# Editing a helical minibinder against an HTH LytTR-type domain-containing protein

The target is an HTH LytTR-type domain-containing protein from a Flavobacteriales bacterium.

Target sequence: MMVLRAPLVLRTAHGPQLFDARTLLRFDAEDKYARATTTDGRRIVVLHPLSDLEERLCCGERIGDLLFARTHRSCIVALHHVSGMDKLRNLVFDEHPAAPLSKRAWQELADLLGSLRHRRP

Starting design, an 85-residue minibinder: DLADELEEIIESMPFGDEYKRFKRRLRRYIRDLRRGRVSRGFLSAISFVMLFLRISMGEDSARYRRIERRLRRIFRGLFRRLRAQ

Predicted starting complex, target first:
Amino acid sequence: MMVLRAPLVLRTAHGPQLFDARTLLRFDAEDKYARATTTDGRRIVVLHPLSDLEERLCCGERIGDLLFARTHRSCIVALHHVSGMDKLRNLVFDEHPAAPLSKRAWQELADLLGSLRHRRP
Amino acid sequence: DLADELEEIIESMPFGDEYKRFKRRLRRYIRDLRRGRVSRGFLSAISFVMLFLRISMGEDSARYRRIERRLRRIFRGLFRRLRAQ
């Protein structure tokens, strides 16, 4: 028995597969398709280009605790899994490789997060 | 229209002087939208506003949820325009 809070069906080489979207960390461009990375580290090629994934994940009405964004031309990131930013302009996850930000996206997020800091003496 | 709604949302937020660079960039995006142009950066900025509000207001806040629904609707409209360009 499987209980899914955010069911999402994606096509794979082995046919359609049901994911819990809460367990999806990021998608990276791979040829004309994408590779999904799960929070437990599995990497699965999905037969969807990033532009289709962006429309499904970023434009749809979803359960409001998930937030996906296309932060780089080659990457969609689950922002709700991000733990920070690093000095090399990457999004940091707990125990996973950092995801790239485009220069523009990095600038915008850095400006916004920099505004959250308390004032320095 | 999308530009007016987004401007209303931004002006309803308690943005102080520490956010002035970000606010200036959002106003530039809104101006471009009124001229019929949508950039990839605009979509990213909307997503980052949602993240910021989630952190500052709490994801379970009724106020946040209401604003989030409006921002997602705006995002969808902007996405469709970007694809049409």
């Amino acid at each position: 028995m499987m209980v899914l809070r955010a069911p999402l069906v994606l096509r794979t080489a082995h046919g359609p597969q049901l994911f819990d979207a809460r367990t999806l960390l990021r998608f990276d461009a791979e040829d004309k398709y994408a590779r999904a990375t799960t929070t437990d580290g599995r990497r699965i090629v999905v037969l969807h280009p990033l532009s289709d994934l962006e429309e499904r994940l970023c434009c749809g009405e979803r359960i409001g605790d998930l937030l996906f964004a296309r932060t780089h031309r080659s990457c969609i990131v689950a922002l709700h899994h991000v733990s920070g930013m690093d000095k090399l302009r990457n999004l940091v996850f707990d125990e996973h490789p950092a995801a790239p930000l485009s220069k523009r996206a990095w600038q915008e997020l850095a400006d916004l997060l920099g505004s959250l800091r308390h004032r320095r003496p | 229209d999308l530009a007016d709604e987004l401007e209303e949302i931004i002006e309803s937020m308690p943005f102080g002087d520490e956010y002035k660079r970000f606010k200036r960039r959002l106003r530039r995006y809104i101006r471009d939208l009124r001229r019929g142009r949508v950039s990839r950066g605009f979509l990213s900025a909307i997503s980052f506003v949602m993240l910021f509000l989630r952190i500052s207001m709490g994801e379970d806040s009724a106020r946040y949820r209401r604003i989030e629904r409006r921002l997602r609707r705006i995002f969808r409209g902007l996405f469709r325009r970007l694809r049409a360009q």

Every structure and every outcome here is computed: the affinity calls reflect how good the interface is predicted to be, and no experiment backs them.

## Helix 3 and the first loop

The first mutant carries Phe52Trp, on the binder's helix 3. Predicted affinity is higher, and Trp52 enters the working design. Phe52 packs against the target's Leu112 and Leu116; Trp52 keeps only Leu112 among its clear contacts. The larger aromatic surface probably suits this greasy patch, though the contact list alone would not have foretold a gain.

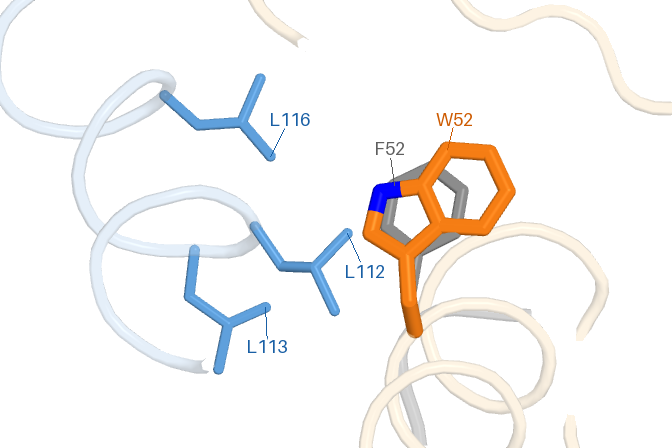
Phe52Trp, with the old side chain in gray, the new one in orange and the target's Leu112, Leu113 and Leu116 in blue. Only one of the repeated predictions is pictured each time, with dashes for its possible hydrogen bonds; the text counts only contacts that most of the models share.

Next comes Glu18Asp, in the loop before helix 2. Predicted affinity is essentially unchanged, so Glu18 stays. In the working design Glu18 makes only faint contact with the target's Asp111 and Ser115, whereas Asp18 packs on Ser115 and hydrogen-bonds to it through its backbone. The edit keeps the negative charge, which may be why so little changes.

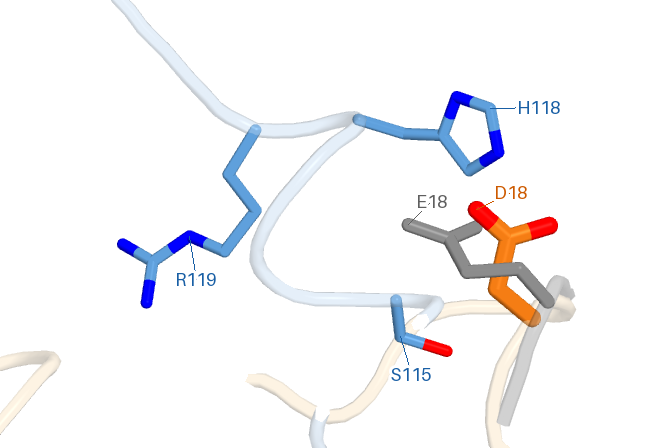
Glu18Asp, beside the target's Ser115, His118 and Arg119.

Arg54His is the next edit, on helix 3. Predicted affinity is much lower, and the working design keeps Arg54. The arginine side chain hydrogen-bonds to the backbone of the target's Asp65, while His54 has no reliably predicted contact at all. Histidine is shorter and less dependably charged, so it likely cannot replace arginine beside this acidic loop residue.

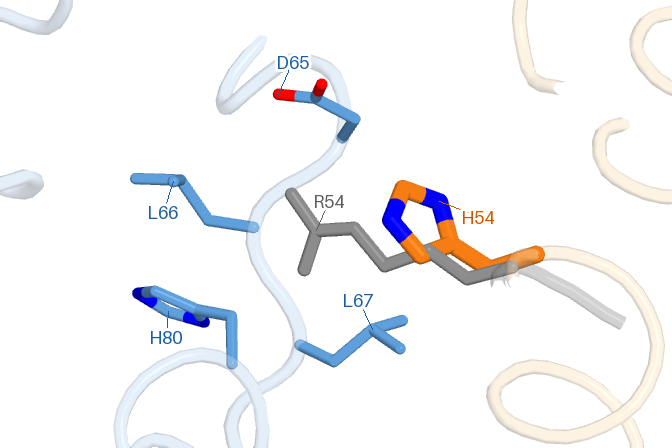
Arg54His, near the target's Asp65, Leu66, Leu67 and His80.

Ser44Thr follows, also on helix 3. Predicted affinity is much higher, and Thr44 is carried forward. Ser44 only grazes the target's Arg70 and Glu108; Thr44 hydrogen-bonds through its side chain to the backbone of Arg70. Elsewhere, Glu18 gains a backbone hydrogen bond to Ser115 and a salt bridge with Arg119, while binder Arg25 loses its salt bridge with Asp111. The new bond plausibly contributes, but serine has a hydroxyl too, and the contacts do not show why only threonine uses it.

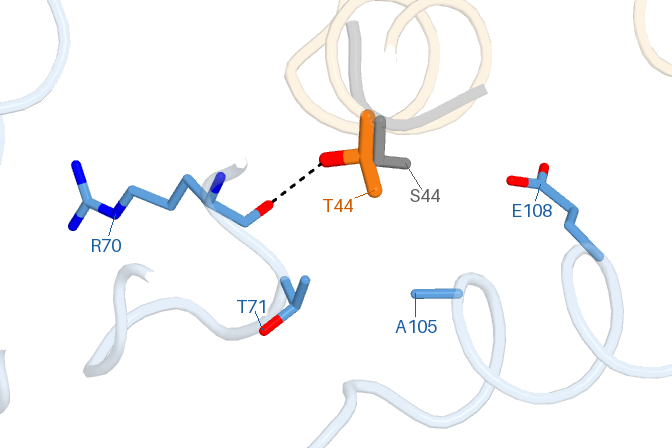
Ser44Thr, with the target's Arg70, Thr71, Ala105 and Glu108.

## The first loop paired with neighboring helices

This mutant combines Glu18Ala with Arg54Tyr. Predicted affinity is much lower, and neither edit is kept. Ala18 retains the backbone hydrogen bond to the target's Ser115 but loses the salt bridge with Arg119. Tyr54 merely brushes Arg62 and Asp65, giving up the arginine's hydrogen bond to the Asp65 backbone and its packing on Leu67. Two further hydrogen bonds vanish, from the backbone of binder Glu59 to Arg62 and from binder Arg72 to the backbone of Leu66. The edits are not separated here, but the loss at position 54 echoes the histidine result: neither replacement offers arginine's long, charged side chain.

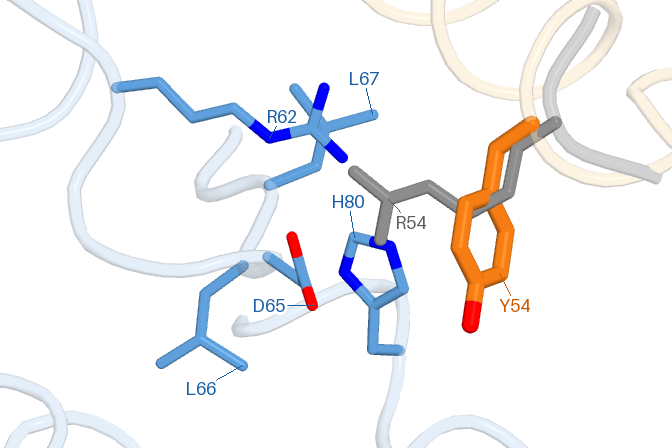
Arg54Tyr, near the target's Arg62, Asp65, Leu66, Leu67 and His80.

Glu18Phe and Arg21Lys arrive together, the second on helix 2. Predicted affinity is lower, so the working design stands. Phe18 packs on the target's Gly114 and Ser115 but cannot form the salt bridge that Glu18 makes with Arg119. Lys21 is still positive, yet it scarcely meets Asp111, with which Arg21 forms a salt bridge. Losing both charge pairs may explain the drop; how much each edit contributes is unknown.

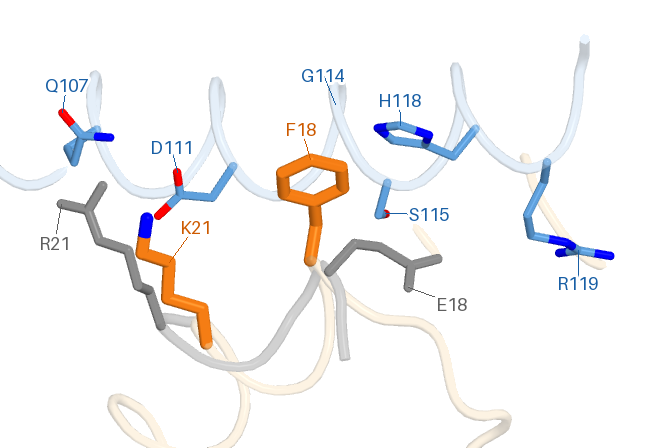
Glu18Phe and Arg21Lys, with the target's Gln107, Asp111, Gly114, Ser115, His118 and Arg119.

## Charged and polar contacts around the edge

Glu68Lys reverses a charge on helix 4. Predicted affinity is lower, and Glu68 remains. Glu68 packs on the target's Arg62 and forms a salt bridge with it. Lys68 turns instead to Asp65 for a salt bridge and to the backbone of Gly64 for a hydrogen bond. Binder Arg72 and Arg76 also pick up polar contacts, with Gly64 and Glu61, but Arg72 no longer packs on Arg62. The new partners apparently do not make up for the lost pairing of opposite charges at Arg62.

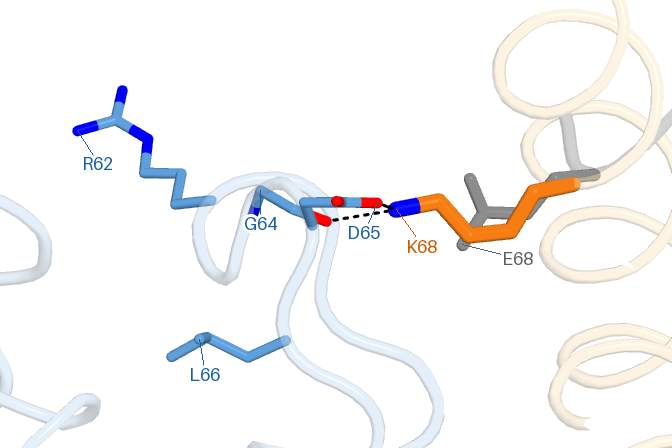
Glu68Lys, with the target's Arg62, Gly64, Asp65 and Leu66.

Arg40Lys, on helix 3, exchanges one positive side chain for another. Predicted affinity is lower, and arginine is retained. Arg40 forms a salt bridge with the target's Glu54 and packs on Arg70, despite their like charges. Lys40 keeps the awkward closeness to Arg70 but loses the salt bridge, so its charge is probably less well balanced. Glu18's contacts with Ser115 and Arg119 disappear as well.

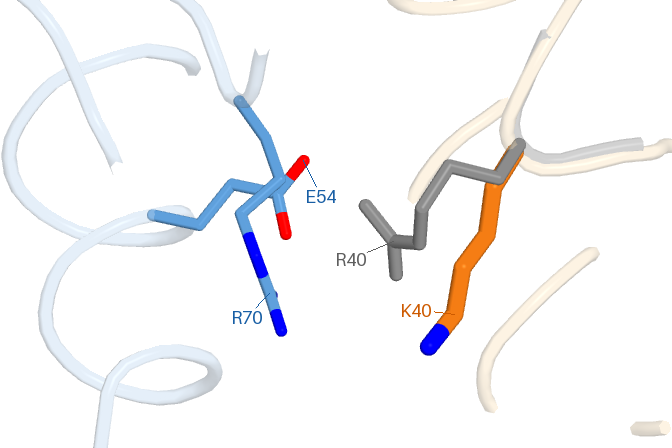
Arg40Lys, between the target's Glu54 and Arg70.

Tyr19Asn changes the loop before helix 2. Predicted affinity is much the same, and Tyr19 stays for now. Tyr19 packs on the target's Leu112 and Ser115; Asn19 forgoes that packing for a hydrogen bond to Ser115. Glu18 again loses its bonds to Ser115 and Arg119. A polar contact may be roughly offsetting the lost aromatic surface.

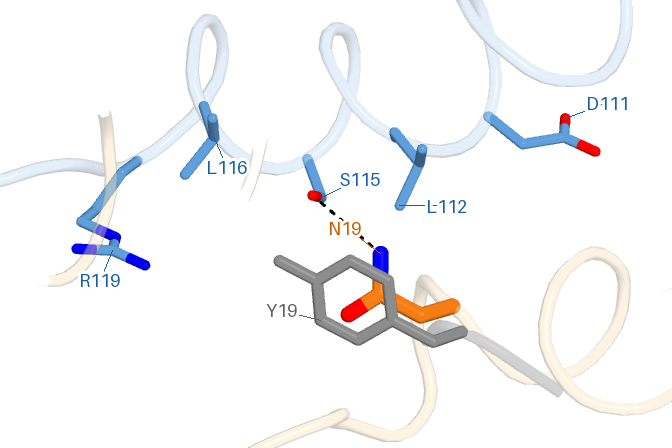
Tyr19Asn, near the target's Asp111, Leu112, Ser115, Leu116 and Arg119.

Glu59Arg reverses the charge in the loop before helix 4. Predicted affinity is lower, and Glu59 is kept. Glu59 sits near the target's Asp65, a like charge, while its backbone hydrogen-bonds to Arg62. Arg59 barely reaches Asp65, and the backbone bond is gone. Although binder Arg25 regains a salt bridge with Asp111, binder Arg72 now lies close to like-charged Arg62. Easing one repulsion seems not to pay for the lost bond.

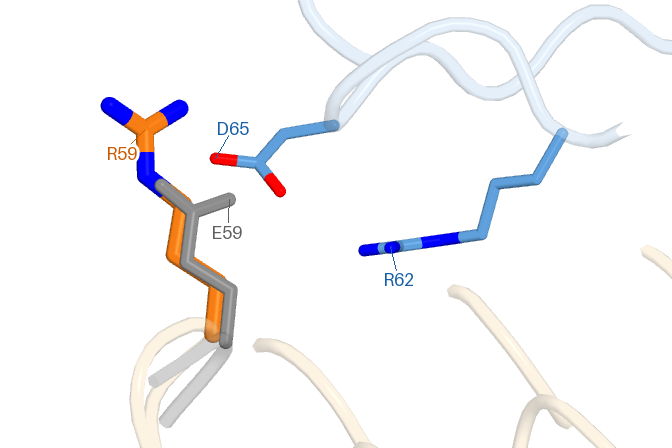
Glu59Arg, near the target's Arg62 and Asp65.

## The middle of helix 3

Gly41His adds a side chain where there was none. Predicted affinity is higher, and His41 joins the working design. Gly41 just touches the target's Glu108, whereas His41 packs on Arg104. The likely benefit is simply more surface, with an aromatic ring laid against arginine.

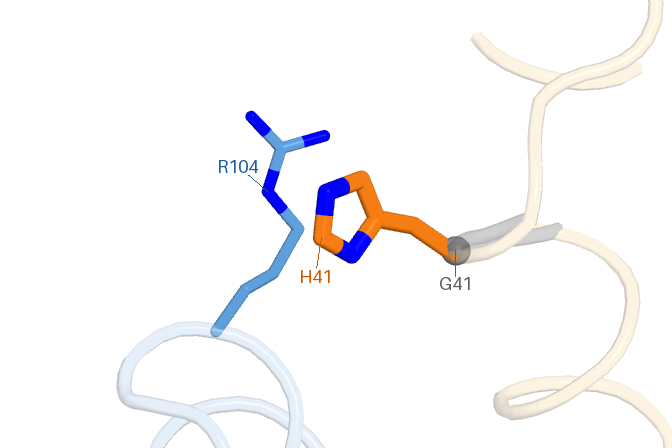
Gly41His, beside the target's Arg104.

Phe48Leu trims an aromatic side chain. Predicted affinity is lower, and Phe48 is retained. The phenylalanine packs on the target's Thr71, Leu79, Ala105 and Leu109; Leu48 holds only Ala105 and Leu109. Trp52 gains a hydrogen bond to the backbone of Leu112, and Glu59 packs on Asp65, but neither appears to compensate. Leucine is greasy enough but probably too small to cover the whole patch.

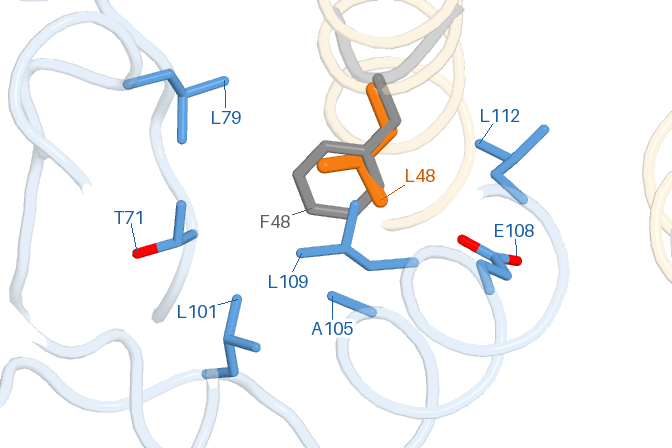
Phe48Leu, with the target's Thr71, Leu79, Leu101, Ala105, Glu108, Leu109 and Leu112.

Val49Met lengthens the side chain next door. Predicted affinity holds steady, so Val49 stays. Both residues only skim the target's Leu112, which fits the lack of response.

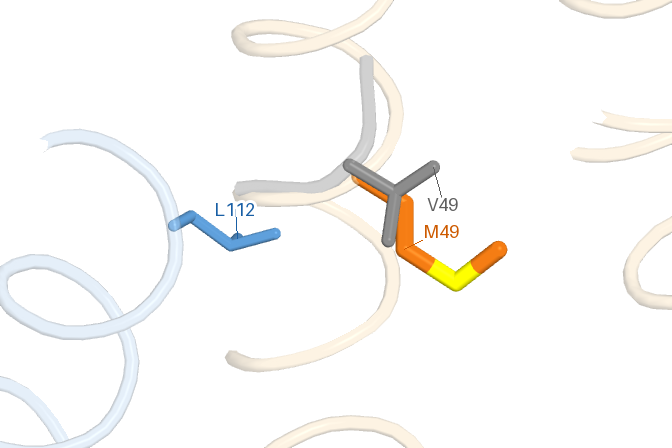
Val49Met, near the target's Leu112.

## Helix 4, then back to the first loop and helix 2

Phe79Trp enlarges an aromatic residue on helix 4. Predicted affinity does not noticeably change, and Phe79 remains. Both side chains pack on the target's Glu54, Glu55 and Cys59, and Trp79 adds Ser51. The extra reach toward a small polar residue seems to bring little.

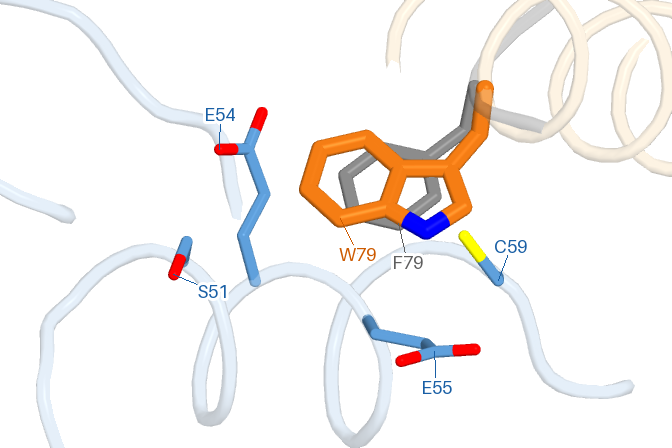
Phe79Trp, with the target's Ser51, Glu54, Glu55 and Cys59.

Arg65Gln removes a charge, also on helix 4. Predicted affinity is about level, and Arg65 is kept. Arg65 lies near the target's like-charged Arg62, while neutral Gln65 packs on it. Relieving the repulsion looks sensible, but any benefit is too small to register.

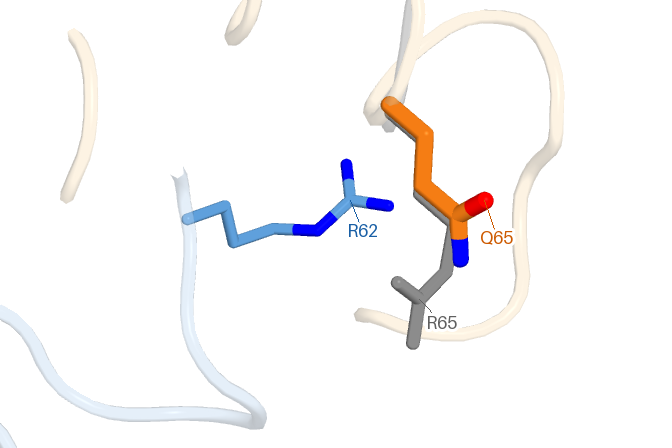
Arg65Gln, beside the target's Arg62.

Tyr19Gln and Tyr64Trp are made together, in the first loop and on helix 4. Predicted affinity is higher, and both enter the working design. Gln19 still packs on the target's Leu112 and adds a side-chain hydrogen bond to its backbone, though it leaves Ser115. Trp64 packs on Arg62, just as Tyr64 does. Binder Phe22 also gains packing on Asp111, Arg54 a hydrogen bond to the Leu66 backbone and Arg72 one to the Gly60 backbone, while Phe48 loses Thr71. Gln19's mix of packing and polarity may help, but the gain cannot be assigned to either edit alone.

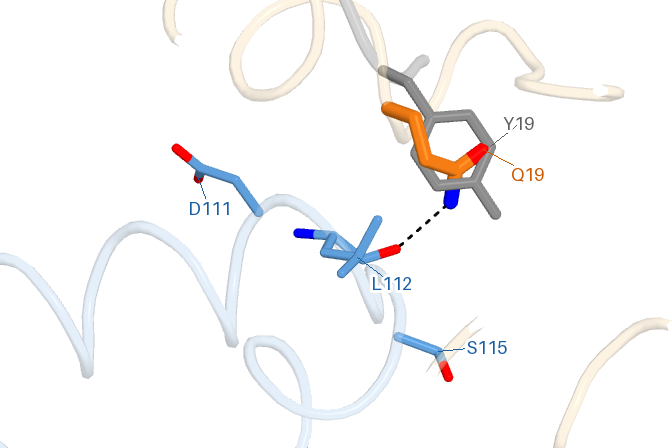
Tyr19Gln, with the target's Asp111, Leu112 and Ser115.

Phe22Ile replaces an aromatic side chain on helix 2. Predicted affinity is lower, and Phe22 stays. Phe22 packs on the target's Glu108, Asp111 and Leu112; Ile22 loses Glu108, though its backbone gains a hydrogen bond to Asp111. Gln19 loses both its contacts with Leu112, and Tyr29 its packing on Glu108. New contacts from Arg21, His41 and Phe48 evidently do not offset this, perhaps because isoleucine offers less surface than the aromatic ring.

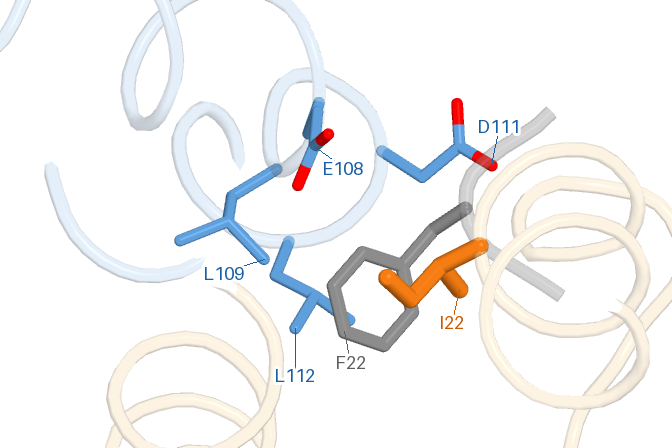
Phe22Ile, with the target's Glu108, Leu109, Asp111 and Leu112.

The overall best is therefore the working design with Tyr19Gln, Gly41His, Ser44Thr, Phe52Trp and Tyr64Trp. Its predicted affinity is much higher than that of the starting design.

Final design: DLADELEEIIESMPFGDEQKRFKRRLRRYIRDLRRGRVSRHFLTAISFVMLWLRISMGEDSARWRRIERRLRRIFRGLFRRLRAQ

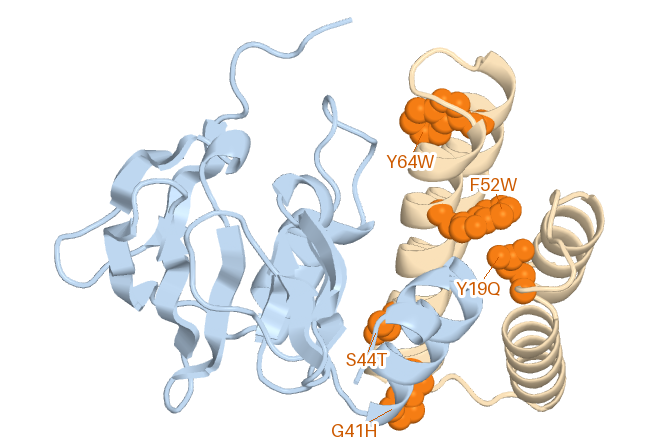
The whole final complex, with the target in pale blue, the binder in pale orange and the side chains that differ from the start as orange spheres.

## What this target wants from a binder

The predictions favor broad aromatic side chains over the target's greasy surface. Phe48 covers Leu79, Ala105 and Leu109, while Phe22 and Trp52 meet Leu112; trimming position 48 or 22 to an aliphatic residue lowers predicted affinity. More bulk is not always useful, as positions 49 and 79 show.

Around the target's loop from Gly60 to Leu67, they favor side chains that reach exposed backbone and match charge. Arg54 is the clearest case: histidine fails there alone, and tyrosine fails alongside another edit. Glu68 suits Arg62, and Arg40 suits Glu54 better than lysine does. Glu59 is also best left alone, although its main contact comes from its backbone.

On the rest of helix 3, Thr44 is favored for its bond to the Arg70 backbone, and His41 for its cover of Arg104. Positions 18 and 19 are less settled. Aspartate is tolerated at 18, whereas alanine and phenylalanine were tried only in losing pairs. Asparagine is neutral at 19, and glutamine's gain is shared with Trp64.

What to avoid, on these predictions, is breaking a matched charge pair, shrinking an aromatic residue that covers the greasy patch, or replacing Arg54.